# Mutating a nanobody against a carrier domain-containing protein

The target is a carrier domain-containing protein from unclassified Richelia: MFHLDKNKKSQYNNQLNSFSRYSRPSLSNSYAAPTNDLEKQITEIWQEVLGIAEIGIYDNFYELGGDSLSATRLVSRLRTKFPVDLPLRELLSEAMIPAKQAEMLEQILLSKIEELSEEEVAVLLFSSDQNN

The starting nanobody, numbered sequentially along its chain: QVQLVESGGGLVQPGGSLRLSCAASGFISSNDIMSWVRQAPGEGFEWVSSISHSSVSSDGDSAKGRFTTSRDDAKNTLYLQMSNLQPEDTGVYYCATFRVVNDRVELDSWGQGTQVTVSS

Computed backbone of the complex, before any changes:
């Protein structure tokens, strides 16, 4: 009597999931490599979330096989890496492309600095001389 | 830590132009924003402009329409092209790197400044 050992099948699948990433699929757009460190960091997070070896900065998250669960994981990882208040509705509806996420993050950073008052700038500069 | 060195200041007549440079030594993190800050004599500090890693700039009210901020990543250098300078633009101009940590702005590094004097 012959039967497939369920434990070996499960062990084989676990090894594949642990050691490999999938190749980038054919997309409507060409591969475009990260052009700066921010884009590199974002594409690295996408690789981790999606399990894909190579992510272009114009790749669409859902065309790569993303879904609502993996999108939630992506947002969580982005918030951990970039400690700014990400606008979730705009992110999920309009910015599920690494280049657009980079643009959104940069705009948030610029706006925070733009909002500084004269007194806040002074405090920041004087505090740098008093650090322990 | 990044070291920042400003240059290009000087004496100029009203309506004149100057180009300031800020040479950075070391790595500038993707979370950092390079900025120009100035202090007029006897006054507080004023944010002049900031520029992102993708060369998108944001200008303060006093700089709009007159100053252009740019960066050269190959030289690791920030520029401020100032035009139509007026006496109220007189001050020390500092290059600074700001970052956001826990939704708050922190200063990472700033330079010694370069003096700009606009007088008739």
């Amino acid at each position: 009597m012959f039967h497939l050992d369920k434990n070996k099948k499960s062990q084989y699948n676990n090894q594949l999931n642990s050691f490999s990433r999938y190749s980038r699929p054919s997309l409507s757009n060409s591969y475009a490599a990260p052009t700066n460190d921010l884009e590199k960091q974002i594409t690295e997070i996408w690789q981790e979330v999606l399990g894909i070896a190579e992510i272009g900065i114009y790749d669409n998250f859902y065309e790569l096989g993303g879904d609502s669960l993996s999108a939630t994981r992506l947002v969580s990882r982005l918030r951990t890496k970039f400690p700014v208040d990400l606008p979730l509705r705009e992110l999920l509806s309009e910015a599920m492309i690494p280049a657009k996420q980079a643009e959104m993050l940069e705009q948030i950073l610029l706006s925070k600095i733009e909002e500084l008052s004269e007194e806040e700038v002074a405090v920041l500069l004087f505090s740098s001389d008093q650090n322990n | 830590q990044v070291q920042l060195v400003e240059s290009g200041g000087g004496l100029v007549q009203p309506g004149g132009s100057l180009r300031l440079s800020c040479a950075a030594s070391g790595f500038i993190s993707s979370n950092d924003i390079m900025s120009w800050v100035r202090q007029a004599p006897g006054e507080g500090f004023e944010w002049v402009s900031s520029i992102s890693h993708s060369s998108v700039s944001s200008d303060g009210d006093s700089a709009k329409g007159r100053f252009t901020t740019s960066r050269d990543d190959a030289k690791n250098t920030l520029y401020l092209q100032m035009s139509n300078l007026q006496p109220e633009d007189t001050g020390v101009y500092y290059c600074a790197t700001f970052r956001v940590v826990n939704d708050r702005v922190e200063l990472d590094s700033w330079g010694q400044g370069t003096q700009v004097t606009v007088s008739s």

All structures and binding effects here are computational predictions, not experimental measurements.

## S30K+S50E+S54A

Where does S30K+S50E+S54A land relative to the starting design? Far below it in predicted binding, so the starting design remains the parent. The mutations remove the hydroxyls through which binder Ser30 and Ser54 hydrogen-bond to target Gln41 and Glu106, and put a charge near target Leu110 and Ile113. Either could be costly, but the mutant cannot be placed reliably, and no one mutation can be blamed.

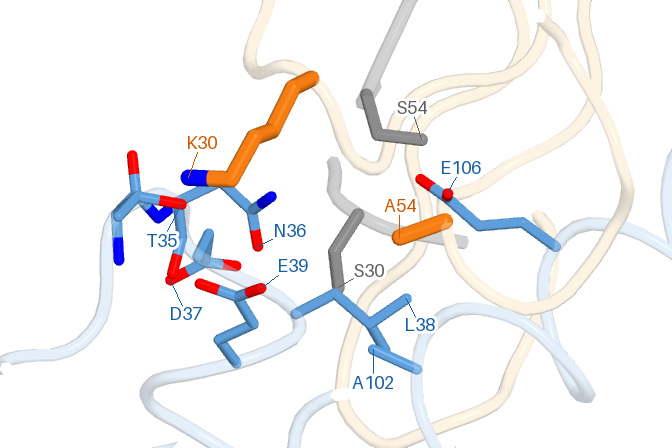
S30K and S54A are overlaid on the parent's pose near target Leu38 and Glu106, with old side chains gray, new ones orange and target residues blue. Dashes in these pictures mark polar contacts in a single prediction; the discussion ignores those that don't recur across predictions.

## N102G

How should N102G be ranked against the parent? Above it in predicted binding, and it becomes the new parent. In the binder's CDR3 loop, Asn102 only grazes target Pro83, whereas Gly102 makes a backbone-to-backbone hydrogen bond with it. Glycine's flexibility may help the loop settle there, although binder Val37 loses contact with target Val121.

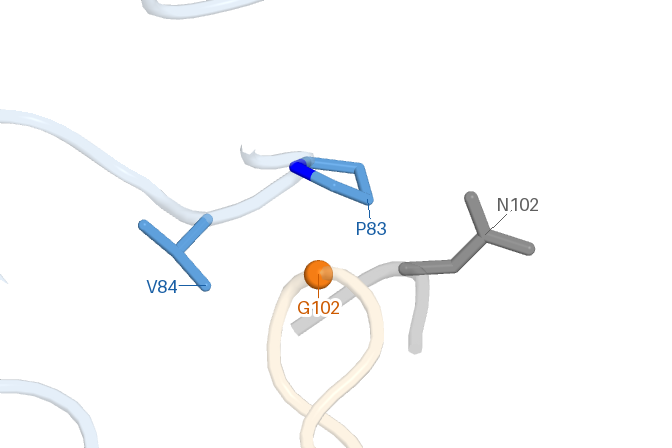
N102G is shown beside target Pro83 and Val84.

## V56L+S57T+L107V

V56L+S57T+L107V: keep or toss? Keep; predicted binding improves, and all three mutations carry forward. In CDR2, Val56 rests against target Leu110, while Leu56 lightly brushes it and its helical neighbours. Thr57 just reaches Leu110, where Ser57 has no lasting contact. In CDR3, Val107 keeps leucine's target partners, Leu124, Leu125 and Ser128. Binder Phe98 shifts from target Leu124 to Leu116, and binder Val105 picks up Leu124. This repacking may explain the gain, but the credit cannot be divided.

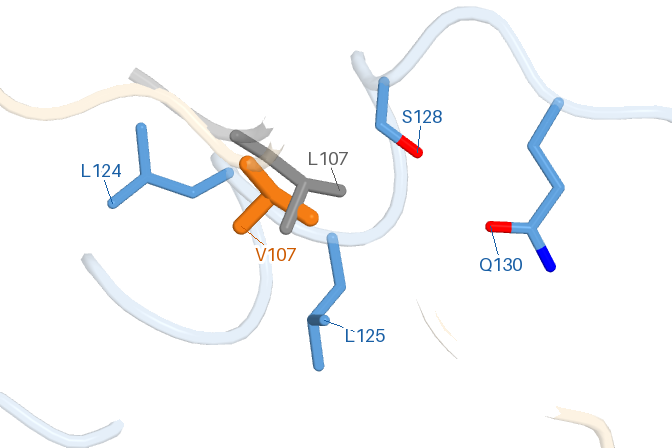
L107V is shown with target Leu124, Leu125, Ser128 and Gln130.

## V100L+V107L

What happens to affinity when V100L+V107L is introduced? Predicted affinity falls, and the parent stays. In CDR3, Leu100 adds target Val84 to valine's contacts with Leu109 and Lys112, while position 107 keeps its partners. Elsewhere, binder Ser30 trades its bond to target Gln41 for bonds to the target backbone, binder His53 loses a backbone bond with target Glu106, and binder Phe98 leaves target Leu116. The two larger side chains together may shift how the nanobody sits.

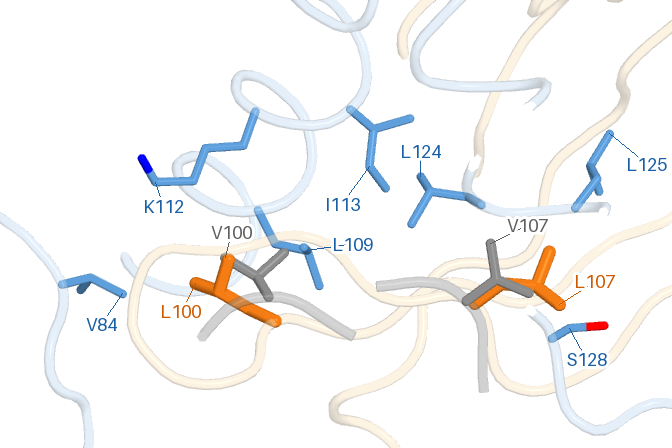
V100L and V107L are shown with target Val84, Leu109, Lys112, Leu124 and Leu125.

## S52Y+T57N

If you tried S52Y+T57N, what would you anticipate? A large decline in predicted binding, so the pair is dropped. In CDR2, Ser52 hydrogen-bonds to target Glu106. Tyr52 touches target Leu38, Glu106 and Leu109 but lacks that bond, and binder His53 and Ser54 lose their backbone bonds with Glu106 too. Asn57 gives up threonine's faint contact with target Leu110. The bulky ring plausibly disrupts the loop's hold on the glutamate.

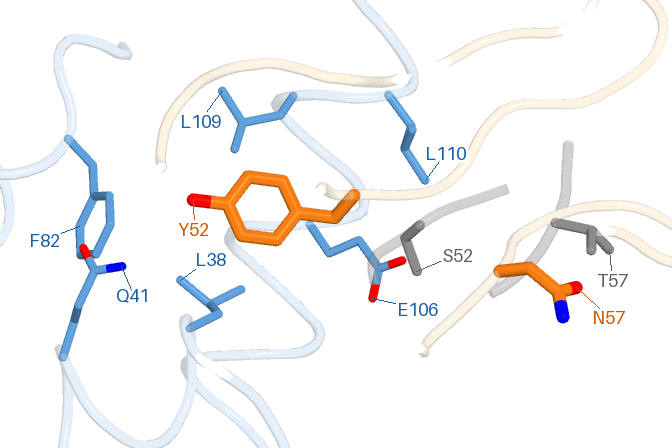
S52Y and T57N are shown among target Leu38, Glu106, Leu109 and Leu110.

## S58A

Where does S58A land relative to the parent? About on par in the predictions, and the parent is retained. This CDR2 position still leans on target Leu110 but loses its hydrogen bond to target Glu114. That bond may be worth little, or new contacts from binder Leu56 and Phe98 may compensate.

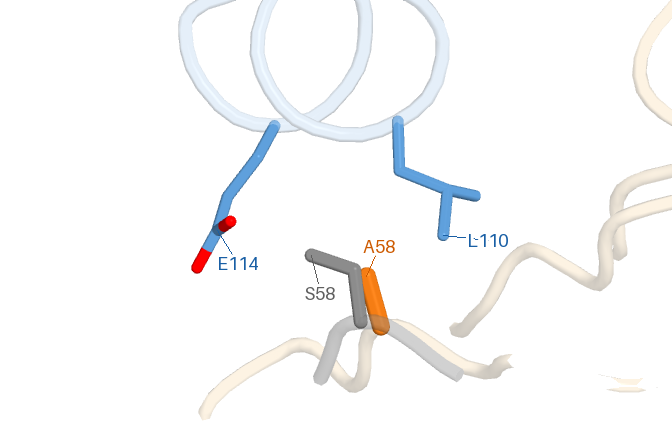
S58A is shown beside target Leu110 and Glu114.

## S35Y

How should S35Y be ranked against the parent? Far below it in computed binding, so serine stays. Ser35, in CDR1, makes only glancing contact with target Ile113, and the tyrosine mutant yields no dependable pose. There may be too little room for an aromatic ring.

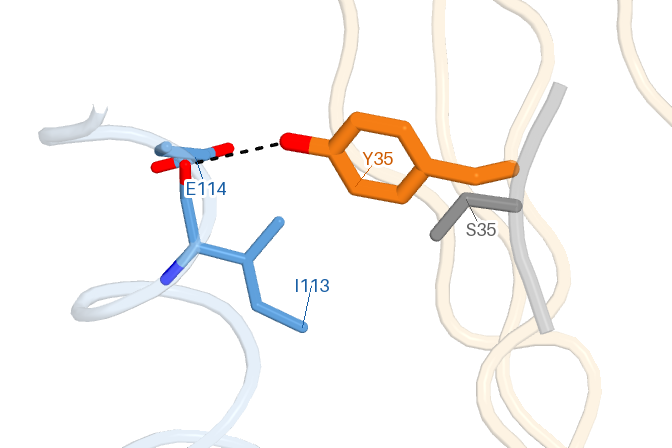
S35Y is shown near target Ile113 and Glu114.

## S54D+G102N

S54D+G102N: keep or toss? Toss; predicted binding worsens. In CDR2, Asp54 keeps the backbone bond with target Glu106 and gains a bond to target Asn36. However, it loses serine's other bond to Glu106 and brings negative charge close to target Glu39 and Glu106, making repulsion a likely cost. In CDR3, Asn102 reverses a favorable mutation, though the backbone bond with target Pro83 survives, so that bond alone cannot explain glycine's advantage. A salt bridge gained between binder Asp103 and target Lys112 does not rescue the mutant.

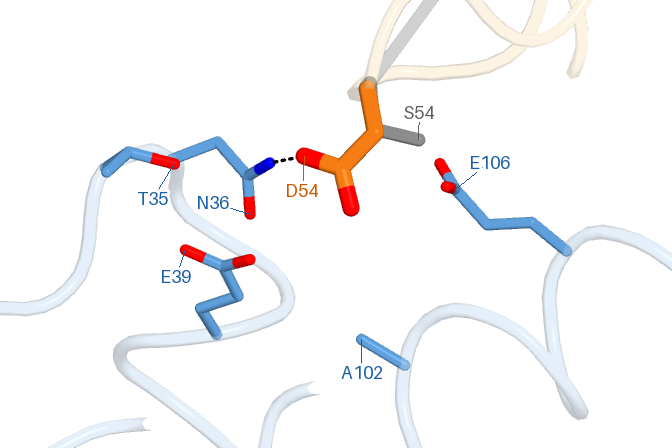
S54D is shown with target Asn36, Glu39 and Glu106.

## I51V

What happens to affinity with I51V? It is predicted to hold roughly steady, and the parent is unchanged. Both side chains at this CDR2 position merely skim target Leu110, so the missing carbon probably matters little.

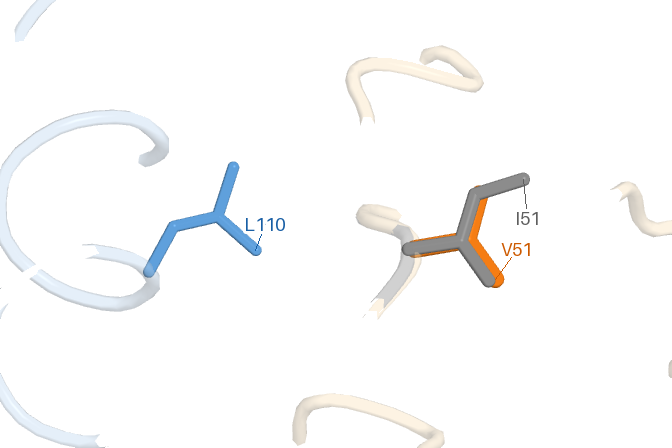
I51V is shown next to target Leu110.

## S30T

What would you anticipate from S30T? Essentially no change in modelled binding, so it is not adopted. In CDR1, Thr30 preserves serine's hydrogen bond to target Gln41 and its contact with Leu38. Touching target Asp37 as well brings no evident benefit.

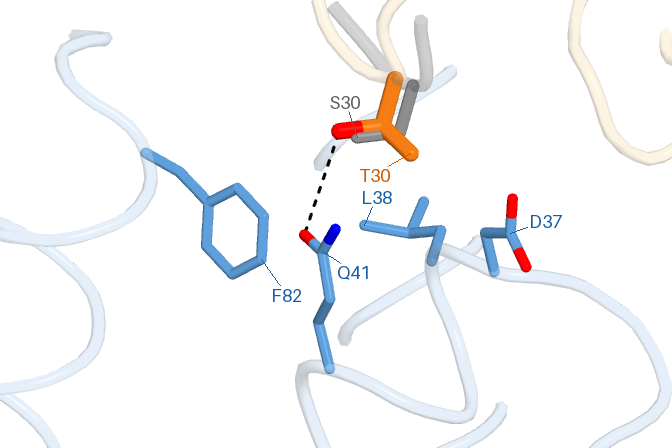
S30T is shown with target Asp37, Leu38 and Gln41.

## V100F+V107L

Where does V100F+V107L land relative to the parent? Below it in predicted binding, and it is discarded. Both CDR3 positions keep their target partners, but hydrogen bonds vanish between binder Gly102 and target Pro83, and between binder Ser30 and target Gln41. Binder Phe98 moves from target Leu116 back to Leu124. V107L is shared with the earlier V100L+V107L mutant, which makes it a suspect without isolating it.

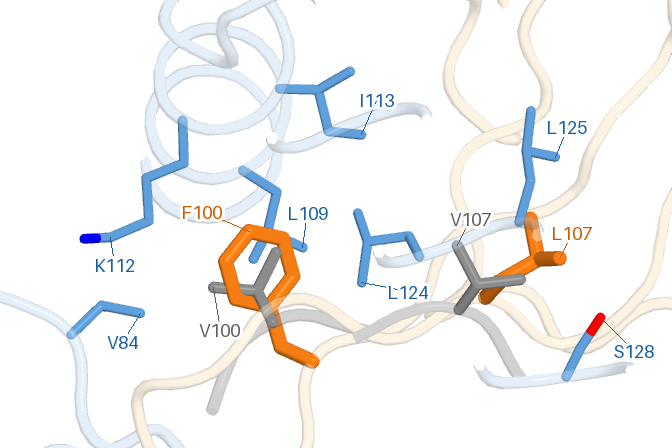
V100F and V107L are shown with target Leu109, Lys112, Leu124 and Leu125.

## L56K

How should L56K be ranked against the parent? About level in predicted binding, so leucine remains. In place of leucine's light contacts, Lys56 in CDR2 hydrogen-bonds to target Gln107 and lies against Leu110. The position appears tolerant, perhaps because lysine offers a hydrocarbon stem while its charge stays near water.

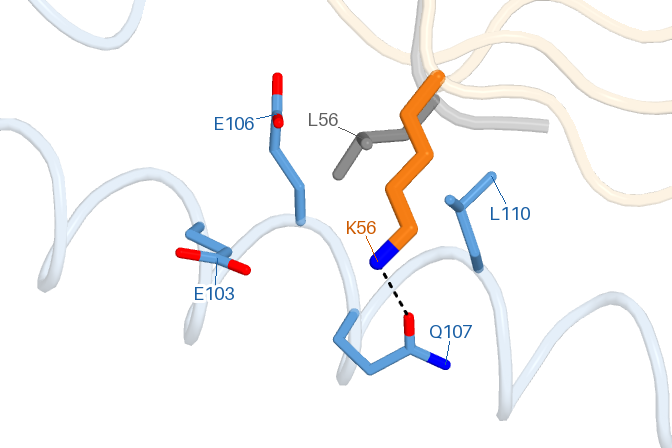
L56K is shown beside target Glu103, Glu106, Gln107 and Leu110.

## S35P+S58E

S35P+S58E: keep or toss? Toss; predicted binding worsens sharply. With no trustworthy pose for the mutant, the reasons are conjecture. Proline at CDR1 position 35, near target Ile113, may distort the binder's backbone. Glu58 in CDR2 replaces a hydrogen-bond partner of target Glu114 with a charge that could repel it.

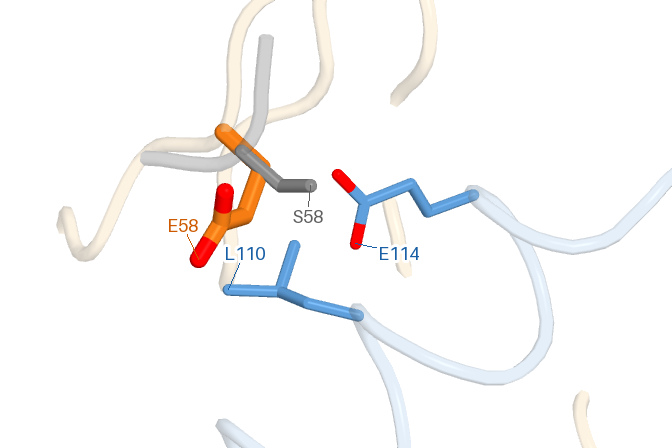
S58E is shown near target Leu110 and Glu114.

## N31I+V100L

What happens to affinity when N31I+V100L is introduced? Predicted affinity rises greatly, and this mutant becomes the parent. In CDR3, Leu100 keeps target Leu109 and Lys112 and also reaches Phe82. In CDR1, Asn31 grazes target Phe82 and Leu109, whereas Ile31 grazes Asn36. Neighbouring binder Asp32 gains hydrogen bonds to target Asn36 and the Asp37 backbone, despite nearing that residue's negative charge, while binder Ser30 and His53 lose bonds with target Gln41 and Glu106. A rearranged CDR1 and fuller hydrophobic contact may work together. Neither mutation earns sole credit, especially as V100L fares poorly alongside V107L.

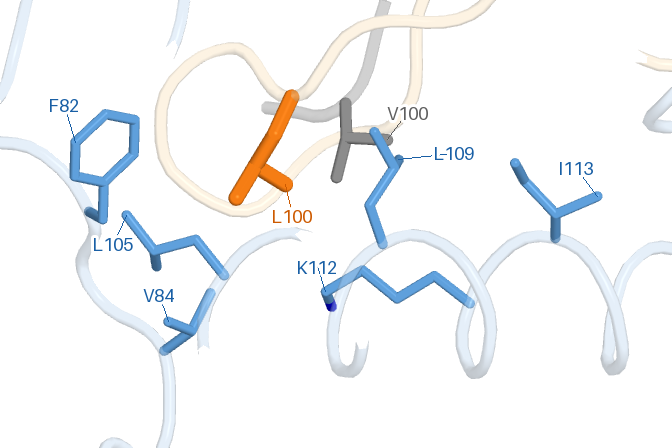
V100L is shown among target Phe82, Val84, Leu109 and Lys112.

## S29D+H53F+V105T

If you tried S29D+H53F+V105T, what would you expect? A steep decline in computed binding, so the parent stands. In CDR1, Asp29 loses serine's faint contacts with target Thr35 and Asn36. In CDR2, Phe53 gains a backbone bond with target Glu106 but forfeits histidine's bond to Thr35. In CDR3, the more polar Thr105 keeps target Leu124 but loses Leu109 and Lys112. Binder Asp32 also loses its newly gained bonds, so the damage may be spread across the loops.

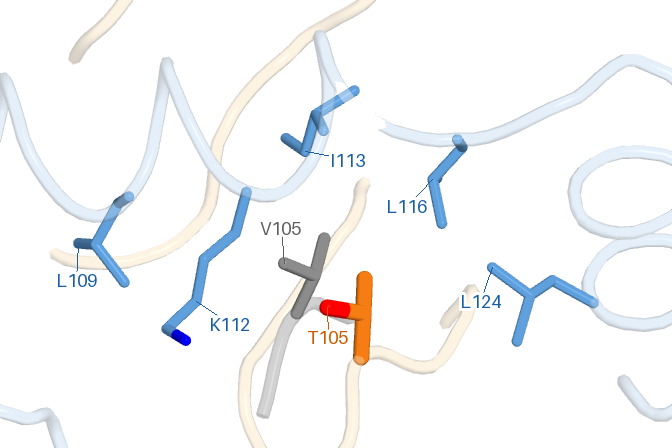
V105T is shown with target Leu109, Lys112 and Leu124.

## What does this target want from a binder?

The best design carries N31I+V56L+S57T+V100L+N102G+L107V and is predicted to bind far better than the start, with a confidently modelled interface.

Its sequence is: QVQLVESGGGLVQPGGSLRLSCAASGFISSIDIMSWVRQAPGEGFEWVSSISHSSLTSDGDSAKGRFTTSRDDAKNTLYLQMSNLQPEDTGVYYCATFRLVGDRVEVDSWGQGTQVTVSS

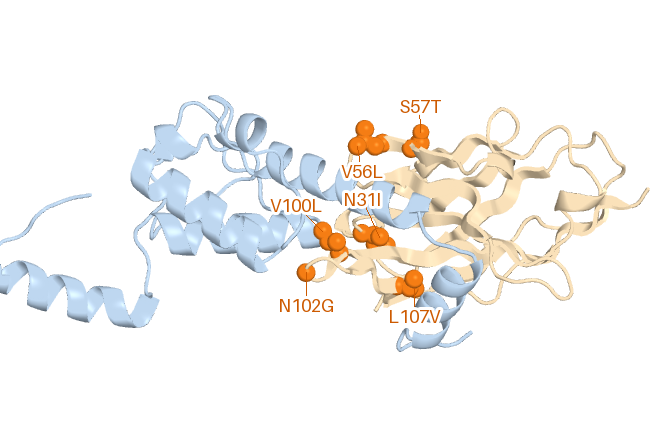
The final complex is shown with the target pale blue, the binder pale orange and the side chains that differ from the start as orange spheres.

The predictions favor hydrophobic side chains along the target's helices. Binder Ile33, Trp47, Phe98, Leu100 and Val105 cover the stretch from target Leu109 to Glu114, with Leu100 extending to target Phe82. Binder Phe45, Val107 and Trp110 gather around target Leu125. Glycine is preferred to asparagine at binder position 102, while Val107 and the Ile31 and Leu100 pair are supported only in combinations.

Beside this surface, they favor hydrogen-bonding groups: small, neutral Ser52 and Ser54 facing target Glu106, and binder Asp32 and His53 engaging target Thr35 through Leu38. The binder tolerates S30T, I51V, L56K and S58A without clear gain.

The predictions argue against tyrosine at binder position 35. With less certainty, because these mutations come in groups, they also discourage proline there, bulk at 52, acidic residues at 50, 54 or 58, leucine at 107, and giving up the polar ring at 53 or the hydrophobic side chain at 105.